# Editing a nanobody against aspartate 1-decarboxylase

The target is aspartate 1-decarboxylase: MIRTMMNAKIHRARVTESNLNYVGSITIDSDILEAVDILPNEKVAIVNNNNGARFETYVIAGERGSGKICLNGAASRLVEVGDVVIIMTYAQLNEEEIKNHAPKVAVMNEDNVIIEMIHEKENTIVL

The starting binder is a nanobody, numbered sequentially along its chain: EVQLVESGGGVVQPGRSLRLSCAASGFIVQYATMHWVRQAPGKGLEWIGNIGVKGDTDYNPSLKSLVTISRDDSTNTLYLQMNSLRAEDTAIYYCARVNRYSKSFRDFEPGDFSWGKGTLVTVSS

Predicted structure:
């Protein structure tokens, strides 16, 4: 049996820019992407804590260390600069892969600096 | 708050080696690209190199054979190993993290980085 499991989470990142006149995507600081093992062009699910919007798009790599979280194209209509978002990936895993699965959760501060990395295990809750 | 404290500087003779340390707090060094830069008396900032999130390093080509950047994730500490020191290596050495929202990463402007007070290395006979 293959199950869809949460694989990576960028928890409470702050939107730094929105750009309607660009291809639909999300641009994310490459240091953040590498920390949680998200690849360019990977599909991400996004939840906006400020307005409750939920949507999916794909990733464009942003400049390292910039703290950039930029919503592009139509996705820019679902956010405002300063909004707090949760960005997630999912993986399709078989039973054997699930046994060793340890999702990565980066906890962000208001400057989009990673202040904690949680290798999420059973019973860990990140609010 | 982000804080960086460099140490390990001092007076050394030419040809010797020296290891500098950078203790960090307020962020996790492992998950940031970290840089070493230096400023010789009366000169501008010179980039030495960096270490990325995956541990990959990149160096100023003129210094590549003389320096090694490493880190210890358990102590949240960045290191710069310098070998075969020359009088021209006399400088204040800084470790640095790129500030959020930097648009001029490669220009090395002071406002683009969080960095410490530096540590002075003097290479003298």
């Amino acid at each position: 049996m293959i199950r869809t499991m949460m694989n990576a989470k960028i928890h409470r990142a702050r939107v730094t820019e929105s750009n309607l006149n660009y291809v639909g995507s999300i641009t994310i600081d490459s240091d953040i992407l590498e920390a949680v093992d998200i690849l360019p062009n990977e599909k991400v699910a996004i939840v906006n804590n400020n307005n409750g919007a939920r949507f999916e798009t794909y990733v464009i790599a942003g400049e390292r260390g910039s703290g950039k979280i930029c919503l592009n194209g139509a996705a820019s209509r679902l956010v405002e600069v300063g909004d707090v978002v949760i960005i997630m990936t999912y993986a399709q895993l078989n039973e054997e892969e699930i046994k060793n699965h340890a999702p990565k959760v980066a906890v962000m501060n208001e400057d989009n600096v990673i202040i904690e990395m949680i290798h999420e295990k059973e019973n860990t809750i990140v609010l | 708050e982000v804080q960086l404290v460099e140490s390990g500087g001092g007076v050394v003779q030419p040809g010797r080696s020296l290891r500098l340390s950078c203790a960090a707090s307020g962020f996790i060094v492992q998950y940031a690209t970290m840089h070493w830069v230096r400023q010789a008396p009366g000169k501008g900032l010179e980039w030495i190199g960096n270490i990325g999130v995956k541990g990959d390093t990149d160096y100023n080509p003129s210094l590549k054979s003389l320096v090694t950047i490493s880190r210890d994730d358990s102590t949240n500490t960045l290191y710069l190993q310098m070998n075969s020191l020359r009088a021209e290596d006399t400088a204040i050495y800084y470790c640095a993290r790129v500030n959020r929202y930097s648009k001029s990463f490669r220009d090395f402007e002071p406002g683009d980085f969080s960095w410490g007070k530096g540590t002075l290395v003097t290479v003298s006979s």

All structures and binding outcomes here are computational estimates, and none has been measured.

## CDR2 and its neighbouring loops

What happens when G52Q gives a glycine in the binder's CDR2 a side chain?

Predicted affinity rises, and this candidate becomes the incumbent, the design on which further edits are made. G52 has no lasting contact with the target, whereas Q52 just reaches target R64. A longer polar side chain may suit that charged neighbour, though so light a contact is only a partial explanation.

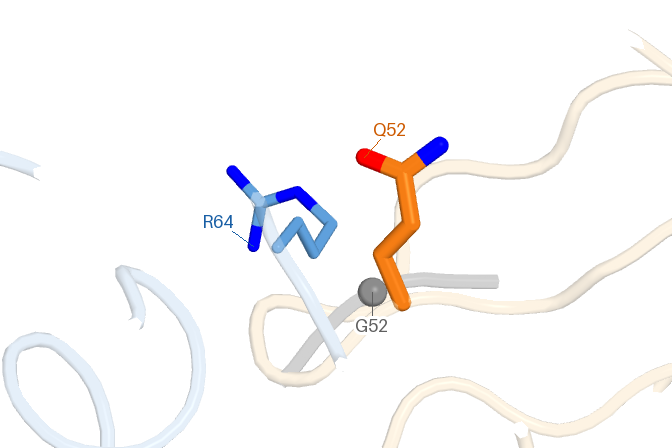
G52Q beside target R64, with the old side chain gray, the new one orange and target residues blue. These views use one predicted model apiece and draw its polar contacts as dashes; the discussion ignores those that don't recur across predictions.

How does the binder respond to I28L in CDR1, V53L in CDR2, and Y101Q and K103A in CDR3?

It scores far below the incumbent. In the incumbent, I28 forms a backbone hydrogen bond with target I114 and rests against I115 and E116, while V53 meets target D31 and E34. Y101 lies against target E63, which K103 grazes. The candidate cannot be placed reliably on the target, so its contacts are unknown, and no single edit can be blamed.

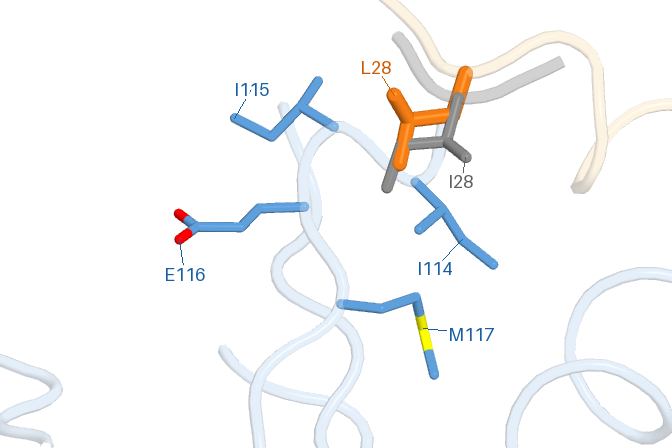
I28L with target I114, I115, E116 and M117.

Does K54R, an exchange of positive residues in CDR2, make a difference?

Predicted affinity is essentially unchanged, and the incumbent keeps its lysine. Both side chains lie against target E34. Each is long, flexible and positive, which probably makes them similarly suitable beside this glutamate.

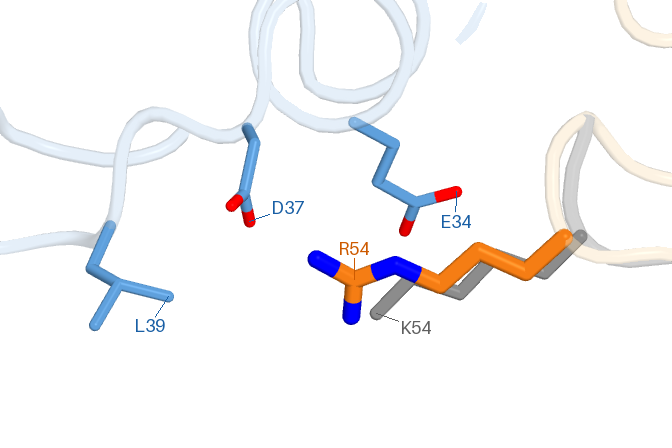
K54R with target E34, D37 and L39.

What about a pair of histidines, Q52H in CDR2 and N99H in CDR3?

Together they are expected to hurt, and neither is kept. H52 brushes target R64 much as glutamine does, while H99 loses the asparagine's faint contact with target G65 and S66. The rigid rings may fit less easily than the amides, but these small contact changes do not clearly explain the decline.

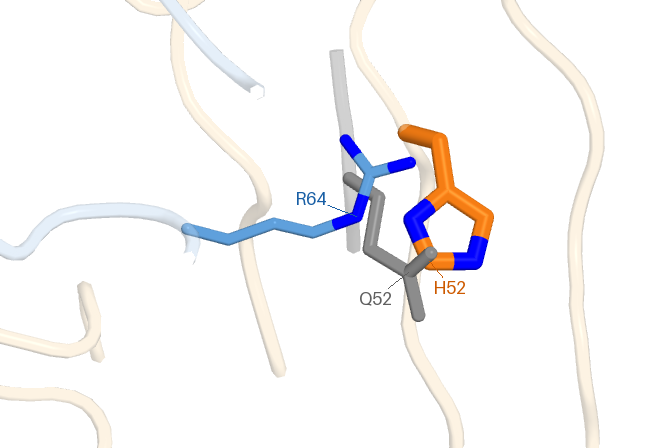
Q52H beside target R64.

## Around the target loop from E63 to G67

What comes of enlarging two small side chains, with A32I in CDR1 and V98R in CDR3?

Predicted affinity is higher, and both edits join the incumbent. A32 only skims target D31, but I32 settles against target G65. V98 already meets that glycine, and R98 extends the contact to target S66 and E63, forming a salt bridge with the latter.

Elsewhere, binder F105 gains contact with target E63, F27 leaves target V113, and I28 loses its hydrogen bond to target I114 and its contact with E116. Fuller coverage of the target loop plausibly outweighs those losses, although the two edits cannot be judged separately.

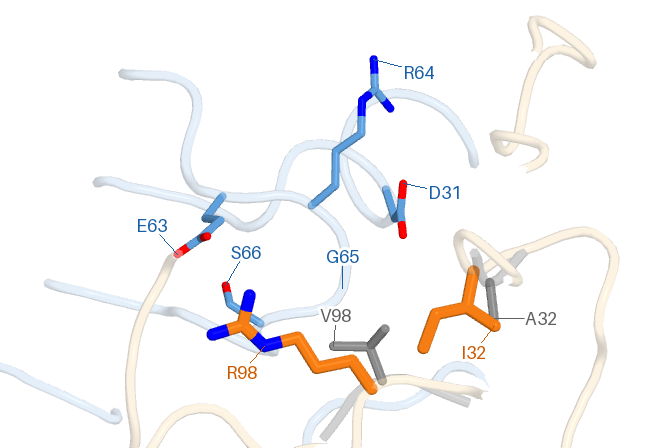
V98R and A32I with target D31, E63, R64, G65 and S66.

How does a negative charge in CDR2, from Q52D, affect the complex?

Predicted affinity falls sharply, so glutamine stays. In the incumbent, Q52 now rests against target R64. An aspartate might seem a natural partner for that arginine, but the modelled D52 lies near target E34. Repulsion between the two acids is the likely cost, and a new contact between binder R100 and target N112 does not make up for it.

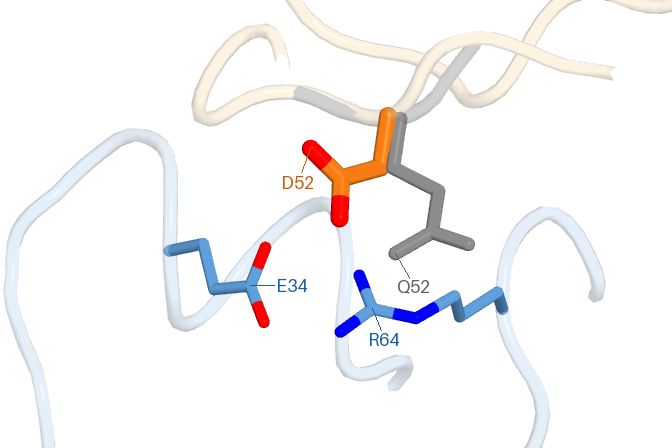
Q52D with target E34 and R64.

## CDR3 and the surrounding contacts

What does shortening a CDR3 arginine with R100S do?

The candidate scores level with the incumbent, which retains R100. Serine, like arginine, touches target D111 and hydrogen-bonds to its backbone, although binder F105 loses contact with target E63. In this version of the interface, a small hydrogen-bond donor appears able to do the arginine's job.

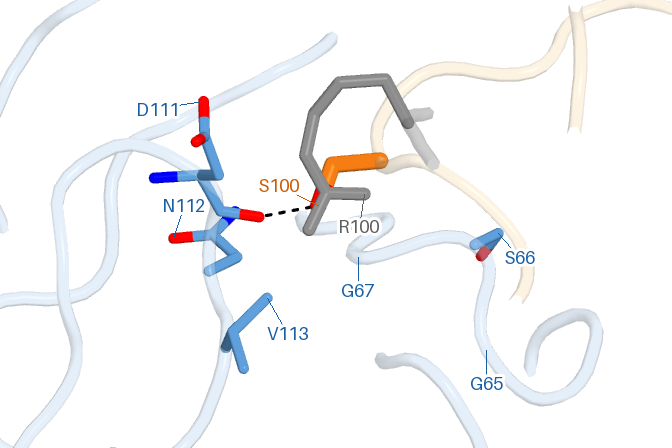
R100S with target G65 to G67 and D111 to V113.

What follows from combining I28F in CDR1, K54R in CDR2, and Y101G and G111D in CDR3?

The combination is predicted to stabilize the complex, and all four edits carry forward. F28 takes over the isoleucine's hydrophobic contact with target I115. R54 stays against target E34 and adds a salt bridge to D37. G101 gives up the tyrosine's contact with target T16 but keeps the backbone hydrogen bond to target S66, which needs no side chain. Binder position 111 makes no persistent contact before or after.

The salt bridge is a tempting explanation, but K54R alone is neutral in the earlier candidate, so the gain can be assigned only to the set.

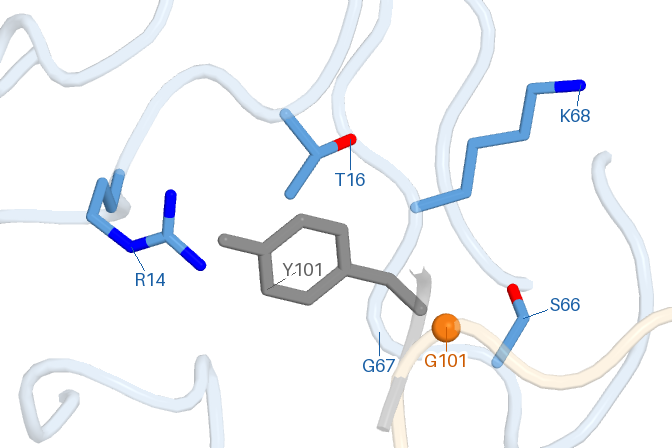
Y101G with target R14, T16, S66, G67 and K68.

How do R100Y and K103E, which remove two positive charges from CDR3, compare with the incumbent?

Predicted affinity is much lower, and both are dropped. The incumbent's R100 now forms a salt bridge with target D29 and hydrogen bonds to the backbone of target G65, D111 and N112. Y100 replaces these with a hydrogen bond to target R14, while lying against T16, G67, D111 and N112. E103 loses the lysine's glancing contact with target E63, and binder R98 gains one with target S66.

Losing the arginine's polar network probably matters, though adding an acid near an acidic surface could also contribute.

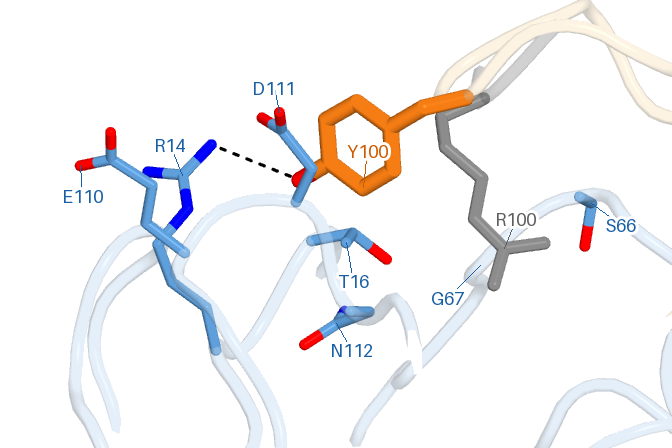
R100Y with target R14, T16, G67, D111 and N112.

Does it matter if R54K returns lysine to CDR2?

Predicted affinity hardly moves, and the incumbent keeps R54. Lysine preserves the contact with target E34 but lacks the salt bridge to D37. That bridge therefore seems to add little, as is often true of charge pairs that must compete with water.

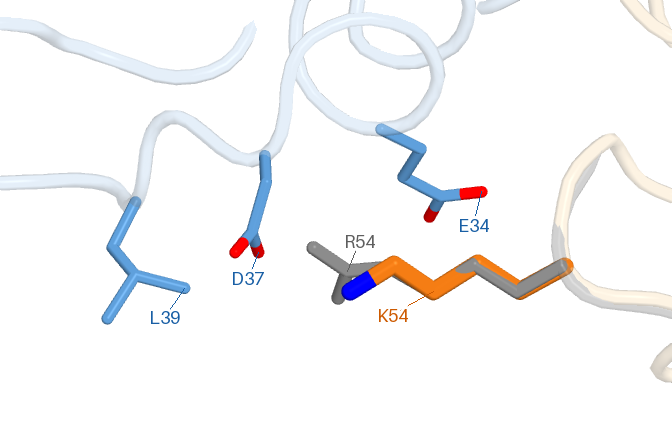
R54K with target E34, D37 and L39.

What is the effect of F28W in CDR1, Q52M and V53Y in CDR2, and S104N in CDR3?

This set is predicted to destabilize the complex severely, so the incumbent stands. Before the edits, F28 meets target I115, Q52 meets target R64, V53 nestles against target D31, E34 and A35, and S104 grazes target E63. Afterwards, no trustworthy arrangement of the complex emerges. Tyrosine may be too bulky for the valine's place against the helix, but that is one possibility among several.

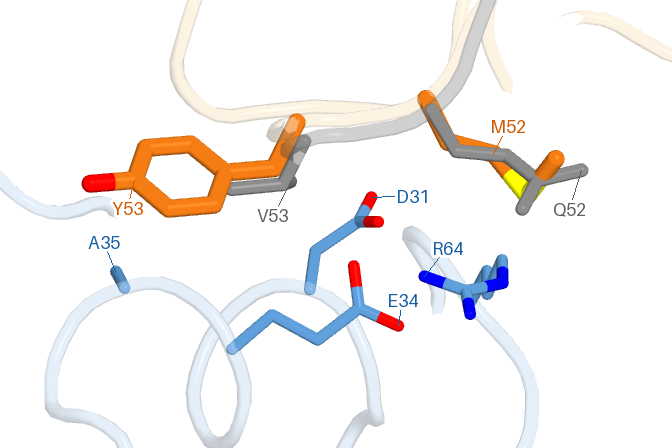
V53Y and Q52M with target D31, E34, A35 and R64.

And what does S104N do on its own?

It scores above the incumbent and is adopted. N104 makes no sustained contact, giving up even the serine's light touch on target E63. Binder F105 gains contact with target S66, while R98 loses its salt bridge to target E63 and G101 its hydrogen bond to target S66.

These changes suggest that CDR3 settles differently, but they do not explain the gain. The result does show that a helpful edit can be hidden in an unfavorable combination.

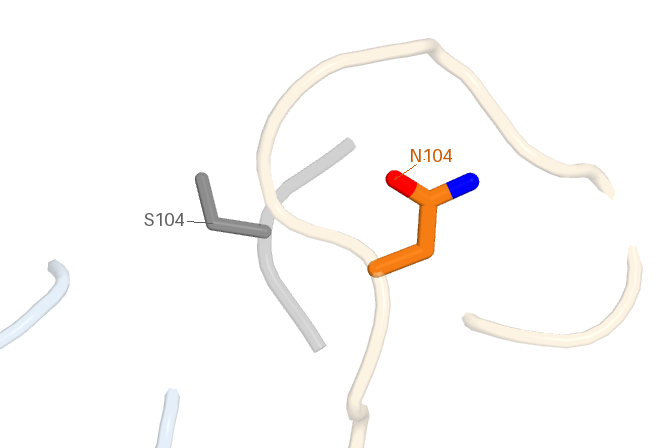
S104N, with the old binder laid onto the new pose and no target residue close enough to draw.

## The target helix and the loops beside it

What happens when T33Q lengthens a polar side chain in CDR1?

Predicted affinity falls steeply, and threonine remains. T33 hydrogen-bonds to target D31 through both its backbone and its side chain. Q33 keeps only the backbone bond and leans against target R64. Binder Q52 gains a hydrogen bond to that arginine, while R100 no longer rests against target D111. The threonine's short reach seems to put its hydroxyl just where the aspartate can accept a bond, a geometry that glutamine does not reproduce.

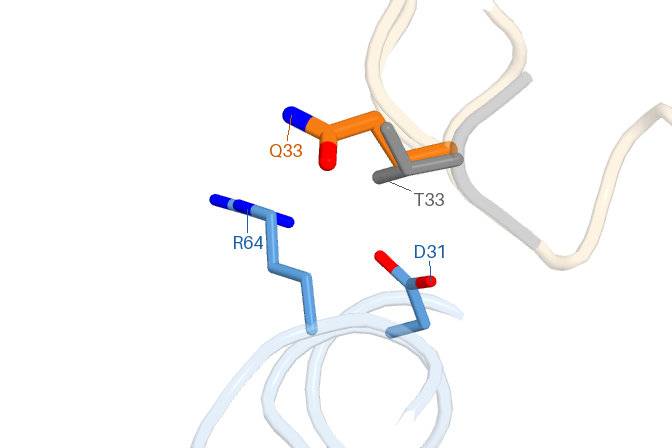
T33Q with target D31 and R64.

Where do R100Q and F105Y, both in CDR3, leave the binder?

They leave it scoring below the incumbent and are not retained. Q100 hydrogen-bonds to the backbone of target G67 and touches D111 and V113, but lacks the arginine's salt bridge to target D29 and its original backbone bonds. Y105 keeps target E63 and loses S66, to which binder G101 regains its hydrogen bond. A neutral amide probably replaces the arginine only in part, although the tyrosine may share the cost.

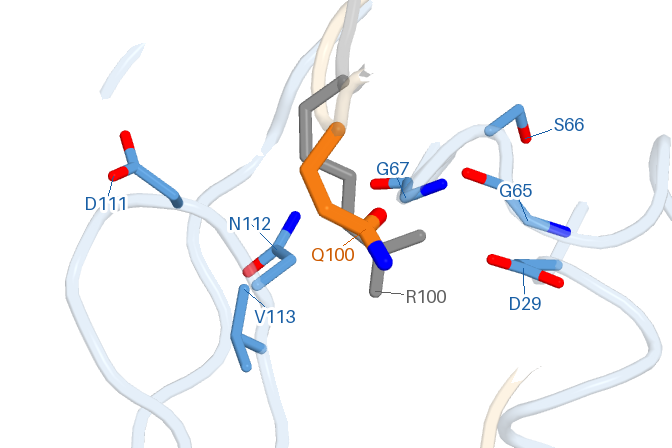
R100Q with target D29, G65 to G67 and D111 to V113.

How does V53R, another positive charge in CDR2, fare?

It is expected to hurt badly, and valine stays. V53 fits against D31, E34 and A35 on the target helix, whereas the arginine candidate has no dependable predicted placement. The two acids make a positive charge look attractive, but size may matter more here. That reading agrees with the poor candidates containing V53L and V53Y, though both carry other edits.

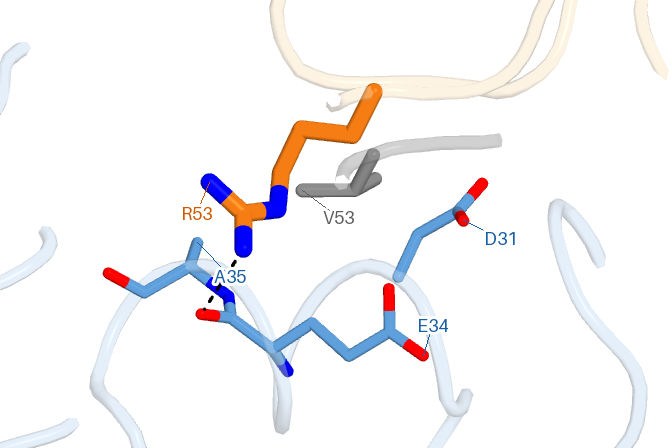
V53R with target D31, E34 and A35.

## CDR1, CDR3 and the target strand

What do F28M in CDR1 and R98L in CDR3 bring?

Predicted affinity is lower, so the incumbent is unchanged. M28 touches target I114 as well as the phenylalanine's partner, I115. L98 sits against target G65, where R98 now only skims R64, G65 and S66, and binder G101 recovers its hydrogen bond to target S66. The contacts look no poorer and do not account for the decline. Losing an aromatic ring, or a positive charge near an acidic surface, might.

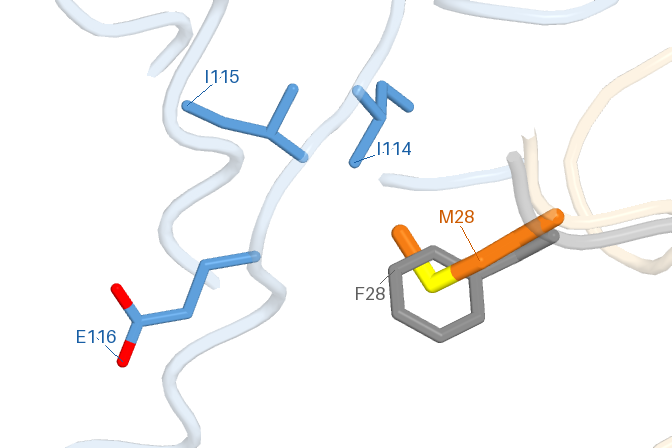
F28M with target I114, I115 and E116.

What results from I32L and T33V in CDR1 together with R97G and R100N in CDR3?

The candidate scores far below the incumbent and is set aside. In the incumbent, I32 covers target G65, T33 bonds to target D31, R97 brushes target V113, and R100 links target D29 with the nearby loops. The candidate's position is too uncertain to read new contacts from. Valine lacks threonine's hydroxyl, and asparagine lacks arginine's reach and charge, so lost polar bonds are a reasonable but unisolated cause.

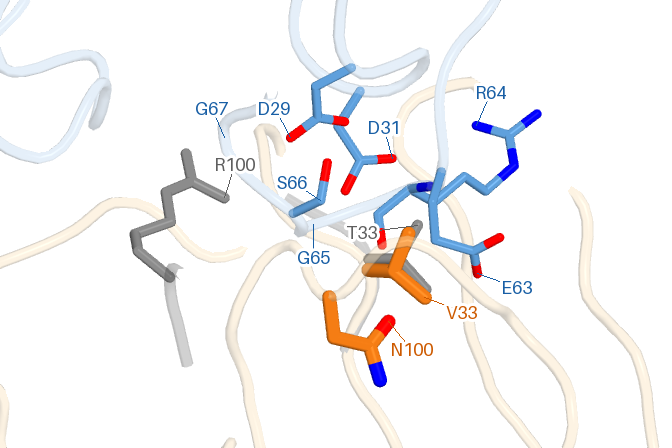
R100N and T33V laid onto the earlier design's pose, with target D29, D31 and E63 to G67.

Does adding a hydroxyl to a CDR1 ring, through F28Y, change anything?

Predicted affinity stays about the same, and F28 is retained. Either ring lies against target I115, which suggests that the hydroxyl is tolerated without being useful. Binder Q52 also gains a hydrogen bond to target R64, with no evident net benefit.

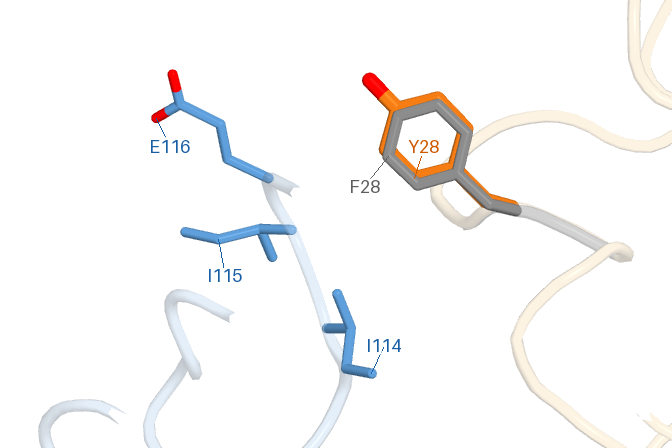
F28Y with target I114, I115 and E116.

## The interface as a whole

The best design carries I28F, A32I, G52Q, K54R, V98R, Y101G, S104N and G111D. Its predicted affinity is far higher than that of the starting nanobody, and its interface is modelled with confidence.

Its sequence is: EVQLVESGGGVVQPGRSLRLSCAASGFFVQYITMHWVRQAPGKGLEWIGNIQVRGDTDYNPSLKSLVTISRDDSTNTLYLQMNSLRAEDTAIYYCARRNRGSKNFRDFEPDDFSWGKGTLVTVSS

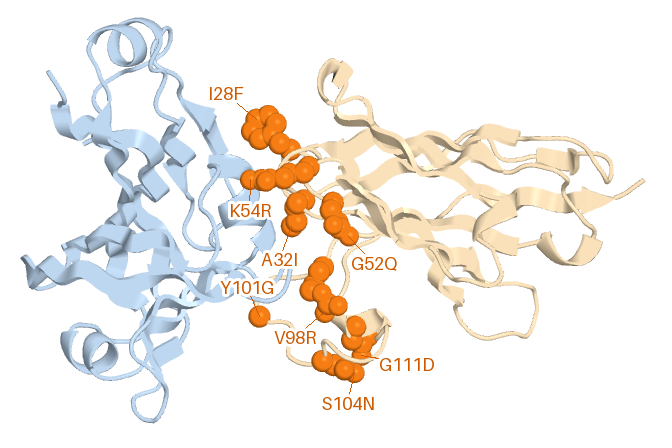
The final complex, with the target pale blue, the binder pale orange and side chains that differ from the start as orange spheres.

At the target's acidic helix, the predictions favor close fit: threonine at binder position 33 to hydrogen-bond with target D31, and compact valine at 53 against target D31, E34 and A35. Neutral glutamine is preferred at 52, beside target R64, while either lysine or arginine serves at 54, next to target E34.

Hydrophobic contacts come from CDR1. Phenylalanine or tyrosine at 28 covers target I115, I32 lies on target G65, and the unedited binder Y31 meets target A35, I114 and M117.

In CDR3, the predictions favor keeping R100, which joins target D29 to the backbone of two target loops, although serine does as well before that network forms. F105 rests on target E63 and S66, and asparagine is preferred to serine at 104 despite making no steady contact.

The predictions argue most clearly against an acid at binder position 52, glutamine at 33 and arginine at 53. With less certainty, because the edits come in combinations, they also disfavor other large residues at 53 and replacing R100 once its polar network is in place.